The target is the large ribosomal subunit protein mL53 from Dictyostelium.

Target sequence: MREKLNLLAKLKSVVYKFDPLNPNTRSIRSFIPLTTCKRSRQLAPECSISFDLGPQNTSPVIDIKFVNGTEKSIKTDTLELMSIVESIELLKKSIRIEEIEKMKTTETTLQDILQPVNKKKDTGAKANR

Starting antibody Fv, numbered sequentially along each chain: VH: EVQLVESGGGLVQPGGSLRLSCAASEFSIANSELSWVRQAPGKGLEWVSVIDDDGNTHYADSVKGRFTISRDNSKNTLYLQMNSLRAEDTGVYYCARLFMRTLLYWGQGTLVTVSS VL: DIQMTQSPSSLSASVGDRVTITCQASQDIDLNLNWYQQKPGKAPKLLIFDADLMLTGVPSRFSASGSGTDFTFTISSLQPEDIATYYCHQSYSDPQTFGQGTRLEIK

Co-folded model of the target and the binder:
Amino acid sequence: MREKLNLLAKLKSVVYKFDPLNPNTRSIRSFIPLTTCKRSRQLAPECSISFDLGPQNTSPVIDIKFVNGTEKSIKTDTLELMSIVESIELLKKSIRIEEIEKMKTTETTLQDILQPVNKKKDTGAKANR
Amino acid sequence: EVQLVESGGGLVQPGGSLRLSCAASEFSIANSELSWVRQAPGKGLEWVSVIDDDGNTHYADSVKGRFTISRDNSKNTLYLQMNSLRAEDTGVYYCARLFMRTLLYWGQGTLVTVSS
Amino acid sequence: DIQMTQSPSSLSASVGDRVTITCQASQDIDLNLNWYQQKPGKAPKLLIFDADLMLTGVPSRFSASGSGTDFTFTISSLQPEDIATYYCHQSYSDPQTFGQGTRLEIK
């Protein structure tokens, strides 16, 4: 039984901060559906997702709180979609390595990180017309 | 702050025509999904029409064939051409900009009254 | 077209009460259900989209849930400023459609 990547795994909260009218939001807009689709929410029902939208957010940012309390802010205006994904998954790996350093246990394989969620990139109005 | 300002409402007789305008500021309508929503006095919201960022248009059945949504990118303005108006078209018409297919930014509306 | 049936059409409750509004779609719309608040003489305001995604600045007493055909909007402890008409709205397919609204009043 193969498990697809769940970006909300190990996350306590995600806050998307951006100005919807700013053209520098292409990457954050492409990333959002990977976390807000029905499958992702069902697999991580304890993870809260919220949106801070407005002109005060001149740089698009993803604020992430991990289940261990670690917090990360990812500026997305210069990142490609896969760089955002890689940043989050590397932080999960780093947190797991910290926990494992007390026990010296093996890390998650790179293969799991490189298999994106199938057919769930649709963000928009054209999907159901 | 985003502003959508509707204009062109007024009193018109049944069978008449009216063109509503929605002037946008602080964003370009060329890359936007925009919609008209109306509300009859004391009644609920009714979705009227949408134009997407590719220029594709869709209409509610109640207005199809009578109303035409369009935009003029050089004037940064959305339009609703309303022909063959009926009494049931009376209401406040809102212009809205969509985010993830939801109506995030709204104008304050313009009143259309269709009456003899 | 997708019909949205919203219940109740009007509701009177006391400050501090838990208020529940439901919305039923005539077909499966997945998570594509949104909630708006409209105060008299004002344009509607988006509160919650895609079933349960919250805008920051919306008070934490507001929540929503559901998927498929059955959706719920809840105010956990009603406040005087929550007097408004509330609408559900499906954004799954065009033509997009609204519920008929729920007028909420304080006793």

Every structure and outcome below comes from prediction, and none from measurement.

Against the target, VH Arg101→Tyr makes for a far worse predicted binder than the starting design. The arginine, in CDR-H3, has no persistent contact with the target, yet with tyrosine there the antibody can no longer be placed reliably. The contacts do not explain the loss, and the starting design remains the current lead.

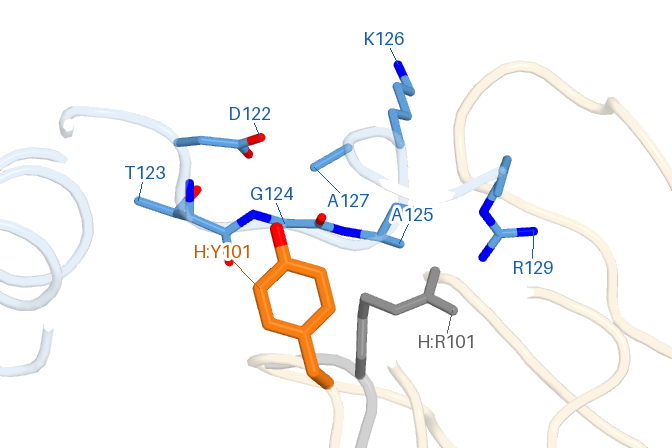
VH Arg101→Tyr overlaid on the earlier pose near target Asp122 to Lys126, with the old side chain gray, the new one orange and target residues blue. Each close-up shows one of several predicted models, with close polar atoms joined by dashes; a bond that most other predictions lack is treated as absent in the text.

Consider VL Asp52→Asn, which tends to improve predicted binding. This CDR-L2 position trades a salt bridge with target Arg41, a helix residue, for a hydrogen bond to it. Since VL Asp50 already pairs with that arginine, a neutral amide may suit it better than a second carboxylate, which is costly to bury near the first. The change enters the current lead.

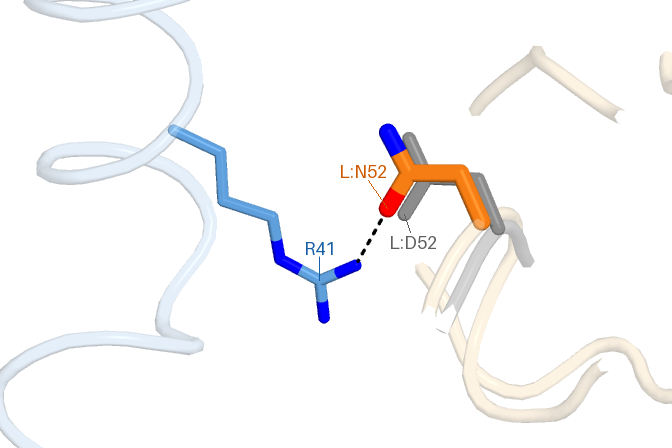
VL Asp52→Asn with target Arg41.

In our computational screen, VL Leu53→Ile is predicted to leave binding about the same. Both isomers pack against target Thr36, Arg41, Ile49 and Phe51, spanning helix and strand, and VL Leu31 picks up a contact with target Arg41. The site appears to accept either branching pattern at this size. Leucine stays.

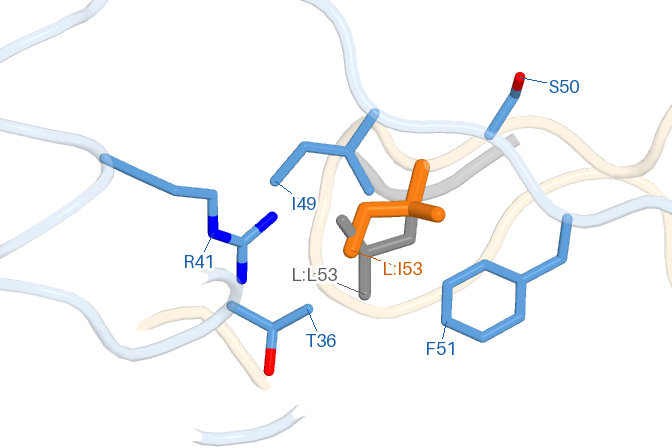
VL Leu53→Ile with target Thr36, Arg41, Ile49 and Phe51.

Relative to the current lead, VL Leu31→Val probably binds worse, according to the prediction. The shorter CDR-L1 side chain still rests against target Lys38, but the salt bridge between VL Asp50 and target Arg41 disappears. Leucine may help hold the geometry that this charge pair needs, and it is retained.

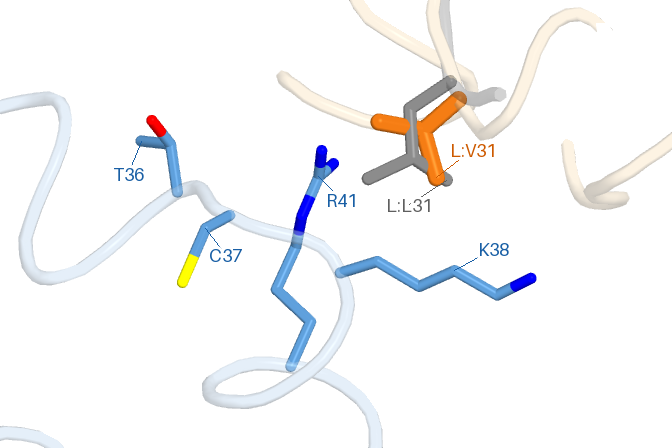
VL Leu31→Val with target Lys38 and Arg41.

The combination VH Phe27→Gln + VH Phe99→Tyr + VL Leu53→Gly + VL Leu55→Phe makes for a far worse predicted binder, with no dependable pose. All four original residues make nonpolar contacts: VH Phe27 with target Leu21, VH Phe99 with target Phe18, Pro20, Phe51 and Leu53, VL Leu53 across helix and strand, and VL Leu55 with target Leu53. Adding polarity and reshaping the packing together may be too disruptive, but this step cannot apportion the blame. All four changes are dropped.

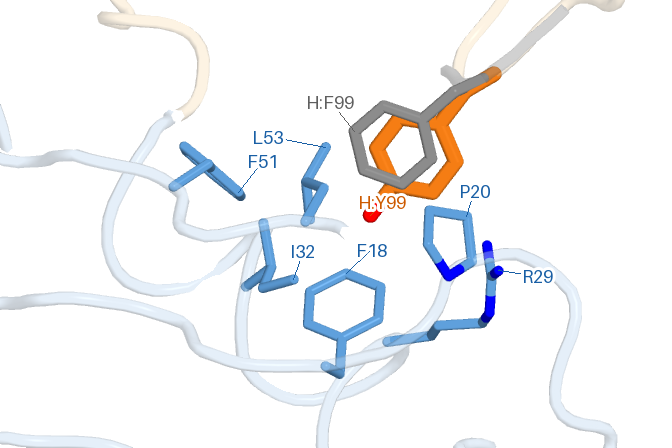
VH Phe99→Tyr overlaid on the earlier pose, with target Phe18, Pro20, Phe51 and Leu53.

Consider VL Leu53→Val, which sharply worsens predicted binding. Valine keeps target Ile49 and Phe51 on the strand but no longer reaches Thr36 and Arg41 on the helical side. The salt bridge from VL Asp50 to target Arg41 is also lost, and a new contact between VL Asp30 and target Lys38 does not compensate. Isoleucine shares valine's branching and is tolerated, so the missing carbon is the likely problem. The current lead stands.

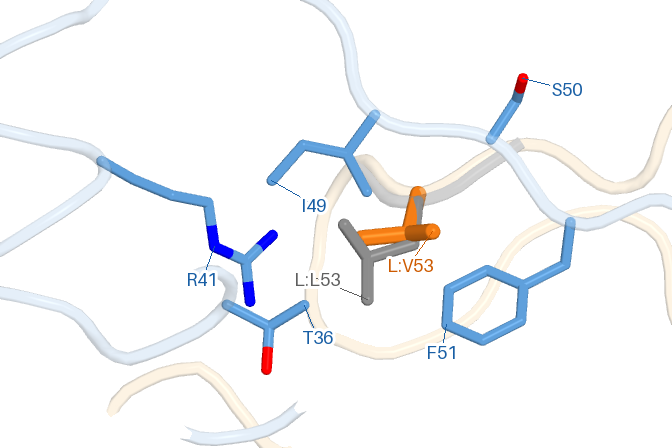
VL Leu53→Val with target Thr36, Arg41, Ile49 and Phe51.

In our screen, VL Phe49→Val + VL Ala51→Trp + VL Leu55→Trp + VL Thr56→Tyr is predicted to weaken binding greatly, and the binding mode becomes uncertain. In the current lead, framework residue VL Phe49 packs on target Phe51, VL Ala51 only grazes target Arg41, and VL Leu55 meets target Leu53. VL Thr56 lies against target Phe51 and Asp52 and shares a backbone hydrogen bond with the former. Three large aromatics could crowd this close approach while valine removes packing, though no single cause is isolated. The set is discarded.

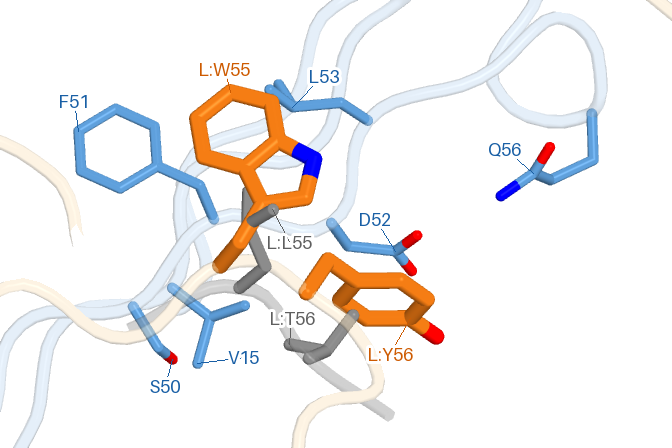
VL Thr56→Tyr + VL Leu55→Trp overlaid on the earlier pose, with target Phe51, Asp52 and Leu53.

Compared with the current lead, VH Phe99→Leu + VH Tyr105→Leu is expected to bind far worse, and it yields no trustworthy pose. VH Phe99 normally sits among target Phe18, Pro20, Phe51 and Leu53, while VH Tyr105 covers target Leu21. Leucine preserves hydrophobicity, which suggests that ring size or shape matters in at least one of these CDR-H3 positions. Both aromatics are kept.

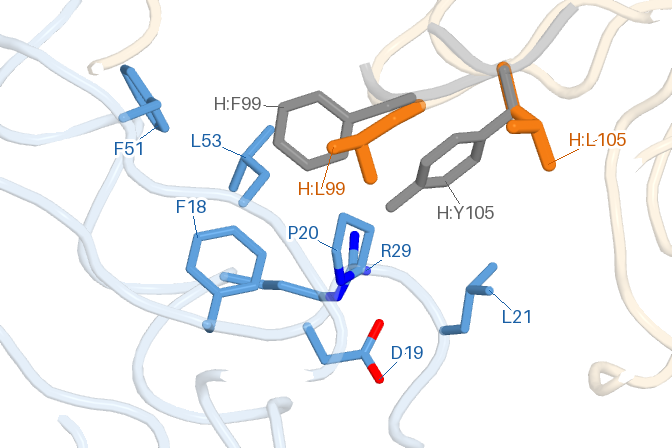
VH Phe99→Leu + VH Tyr105→Leu overlaid on the earlier pose, with target Phe18, Pro20, Leu21 and Phe51.

Against the target, VL Leu53→Gly makes for a far worse predicted binder, again without a settled pose. Glycine removes the whole side chain that spans target Thr36, Arg41, Ile49 and Phe51, and may also loosen CDR-L2. This change alone could account for the failure of the earlier combination that contains it. It is not carried forward.

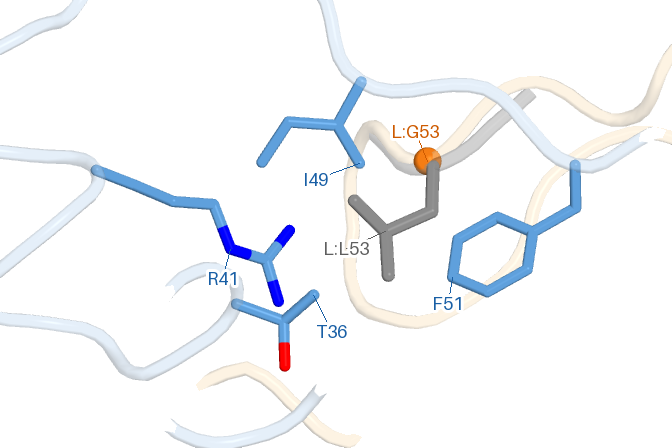
VL Leu53→Gly overlaid on the earlier pose, with target Thr36, Arg41, Ile49 and Phe51.

Consider VH Phe27→Ser, which tends to strengthen predicted binding. Both residues touch target Leu21 from CDR-H1, so the contacts offer no direct explanation. A smaller side chain may let this target loop settle more comfortably against the heavy chain. Serine joins the current lead.

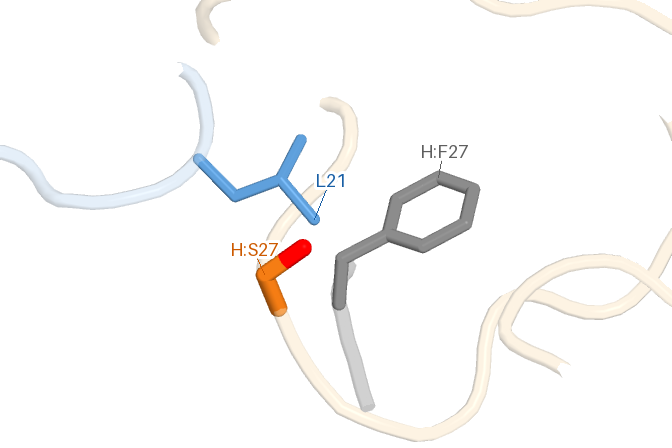
VH Phe27→Ser with target Leu21.

In the computational screen, VL Leu53→Ile, now alongside VH Ser27, is predicted to leave binding essentially unchanged. Isoleucine reproduces leucine's contacts with target Thr36, Arg41, Ile49 and Phe51, reinforcing the inference that either fills the space. The current lead keeps leucine.

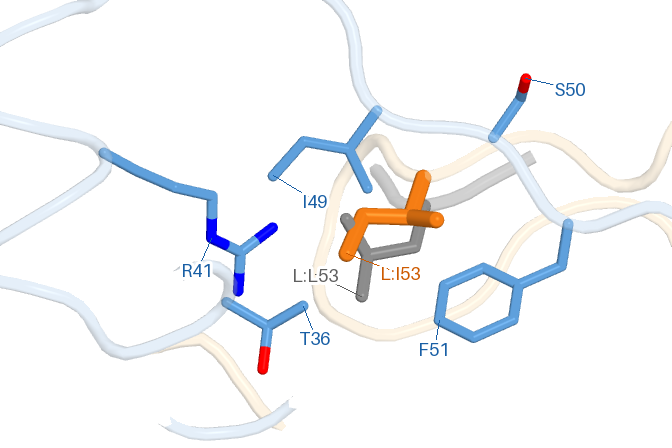
VL Leu53→Ile in the VH Ser27 background, with target Thr36, Arg41, Ile49 and Phe51.

Relative to the current lead, VH Tyr105→Asp probably binds worse in the model. The tyrosine at this stage packs on both Pro20 and Leu21 of the target, whereas aspartate holds no lasting contact. A short, charged side chain is presumably a poor cover for this nonpolar stretch of loop, and tyrosine remains.

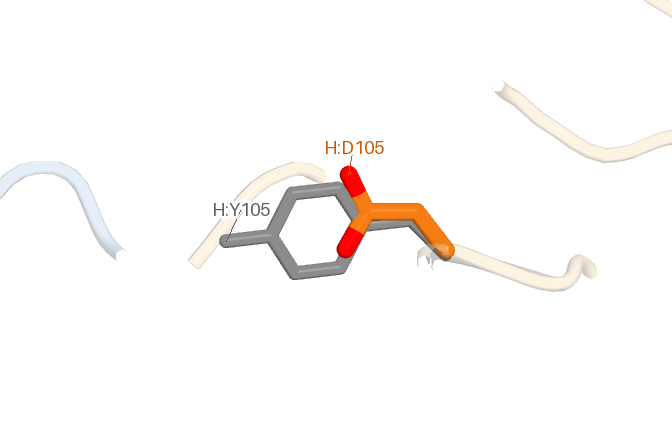
VH Tyr105→Asp with the earlier binder overlaid on the new pose and no target residue near enough to draw.

The change VH Ser27→Leu makes for a far worse predicted binder. Leucine still touches target Leu21, but VH Tyr105 loses its contact with target Pro20. With serine outperforming both phenylalanine and leucine, hydrophobic bulk here seems to hinder the seating of the loop, even opposite a hydrophobic partner. Serine is retained.

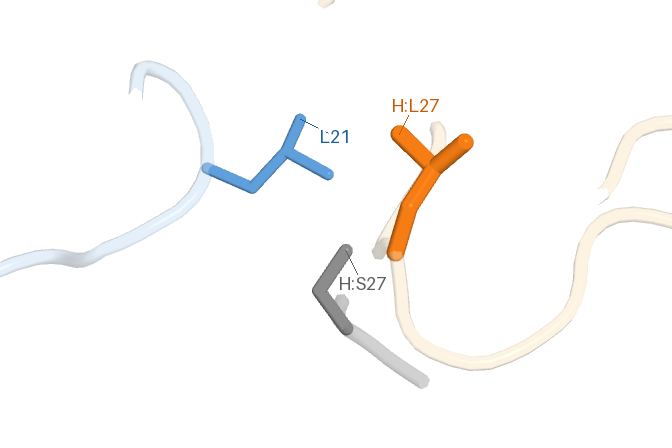
VH Ser27→Leu with target Leu21.

Consider VH Leu103→Pro + VL Ala51→Val + VL Leu53→Ile + VL Met54→Phe, which tends to improve predicted binding. VH 103 and VL 51 have no sustained target contact before or after. VL Ile53 adds target Ser50 to leucine's partners, and VL Phe54 preserves methionine's backbone hydrogen bond with target Phe51. Elsewhere, VH Met100 gains target Pro33, VL Asp30 gains target Lys38, and VL Leu55 shifts from target Leu53 to Phe51, against which VL Thr56 stops packing.

The pattern suggests a small reseating of the interface. Isoleucine alone is neutral in the earlier steps, and the other changes are not tested singly, so the credit belongs to the group. All four enter the current lead.

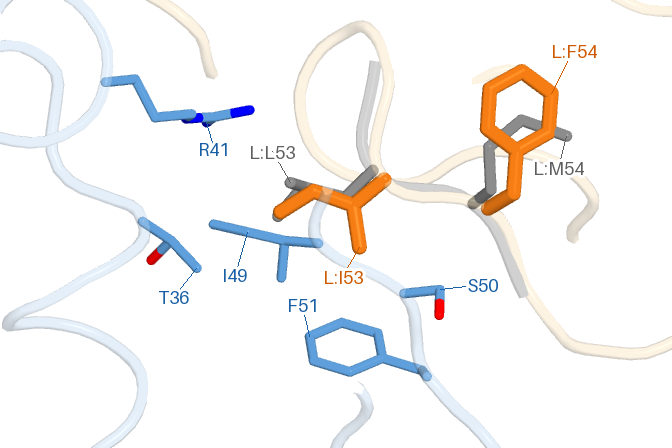
VL Leu53→Ile + VL Met54→Phe with target Thr36, Arg41, Ile49, Ser50 and Phe51.

In our screen, VL Asn32→His + VL Thr56→Arg is predicted to strengthen binding. Neither residue at VL 32 engages the target consistently. At VL 56, arginine gives up threonine's additional hydrogen bond to the target Phe51 backbone, but keeps the bond between the two backbones and the packing on target Asp52, with which it now forms a salt bridge. That charge pair is a plausible source of the gain, although the histidine's share is unknown. Both changes are adopted.

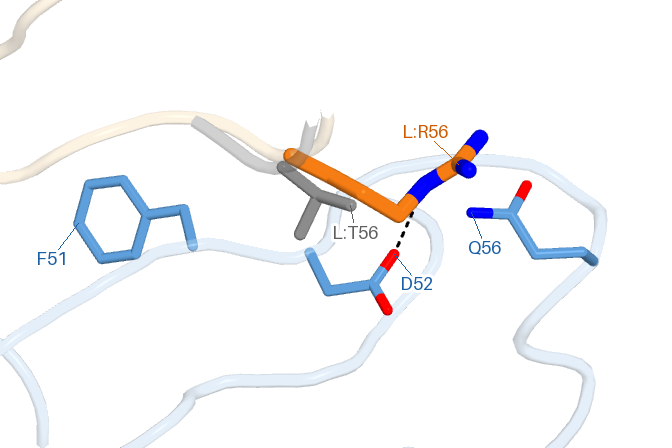
VL Thr56→Arg with target Phe51, Asp52 and Gln56.

This design is the best overall, with a confidently modelled interface and far better predicted binding than the start. It carries VH Phe27→Ser + VH Leu103→Pro + VL Asn32→His + VL Ala51→Val + VL Asp52→Asn + VL Leu53→Ile + VL Met54→Phe + VL Thr56→Arg.

Final sequence: VH: EVQLVESGGGLVQPGGSLRLSCAASESSIANSELSWVRQAPGKGLEWVSVIDDDGNTHYADSVKGRFTISRDNSKNTLYLQMNSLRAEDTGVYYCARLFMRTPLYWGQGTLVTVSS VL: DIQMTQSPSSLSASVGDRVTITCQASQDIDLHLNWYQQKPGKAPKLLIFDVNIFLRGVPSRFSASGSGTDFTFTISSLQPEDIATYYCHQSYSDPQTFGQGTRLEIK

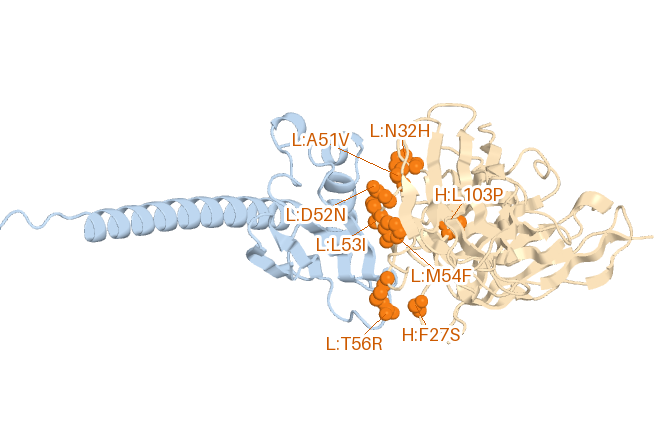
The final complex, with the target pale blue, the antibody pale orange and side chains that differ from the start as orange spheres.

The predictions favor a binder that lays CDR-L2 along the target strand at Phe51, with backbone hydrogen bonds from VL 54 and 56, and leucine or isoleucine at VL 53 reaching across to the helical side. Around target Arg41 they favor aspartate at VL 50, neutral asparagine at VL 52 and leucine at VL 31, while arginine at VL 56 appears to suit target Asp52. On the heavy chain, they favor keeping the aromatics at VH 99 and 105 over the nonpolar surface around target Pro20, with a small serine at VH 27 beside target Leu21.

They disfavor shortening VL 31 or 53, hydrophobic bulk at VH 27, aspartate at VH 105, and tyrosine in place of VH Arg101, despite that arginine's lack of steady contact. Loading CDR-L2 with large aromatics also looks risky, though that evidence comes only from combined changes.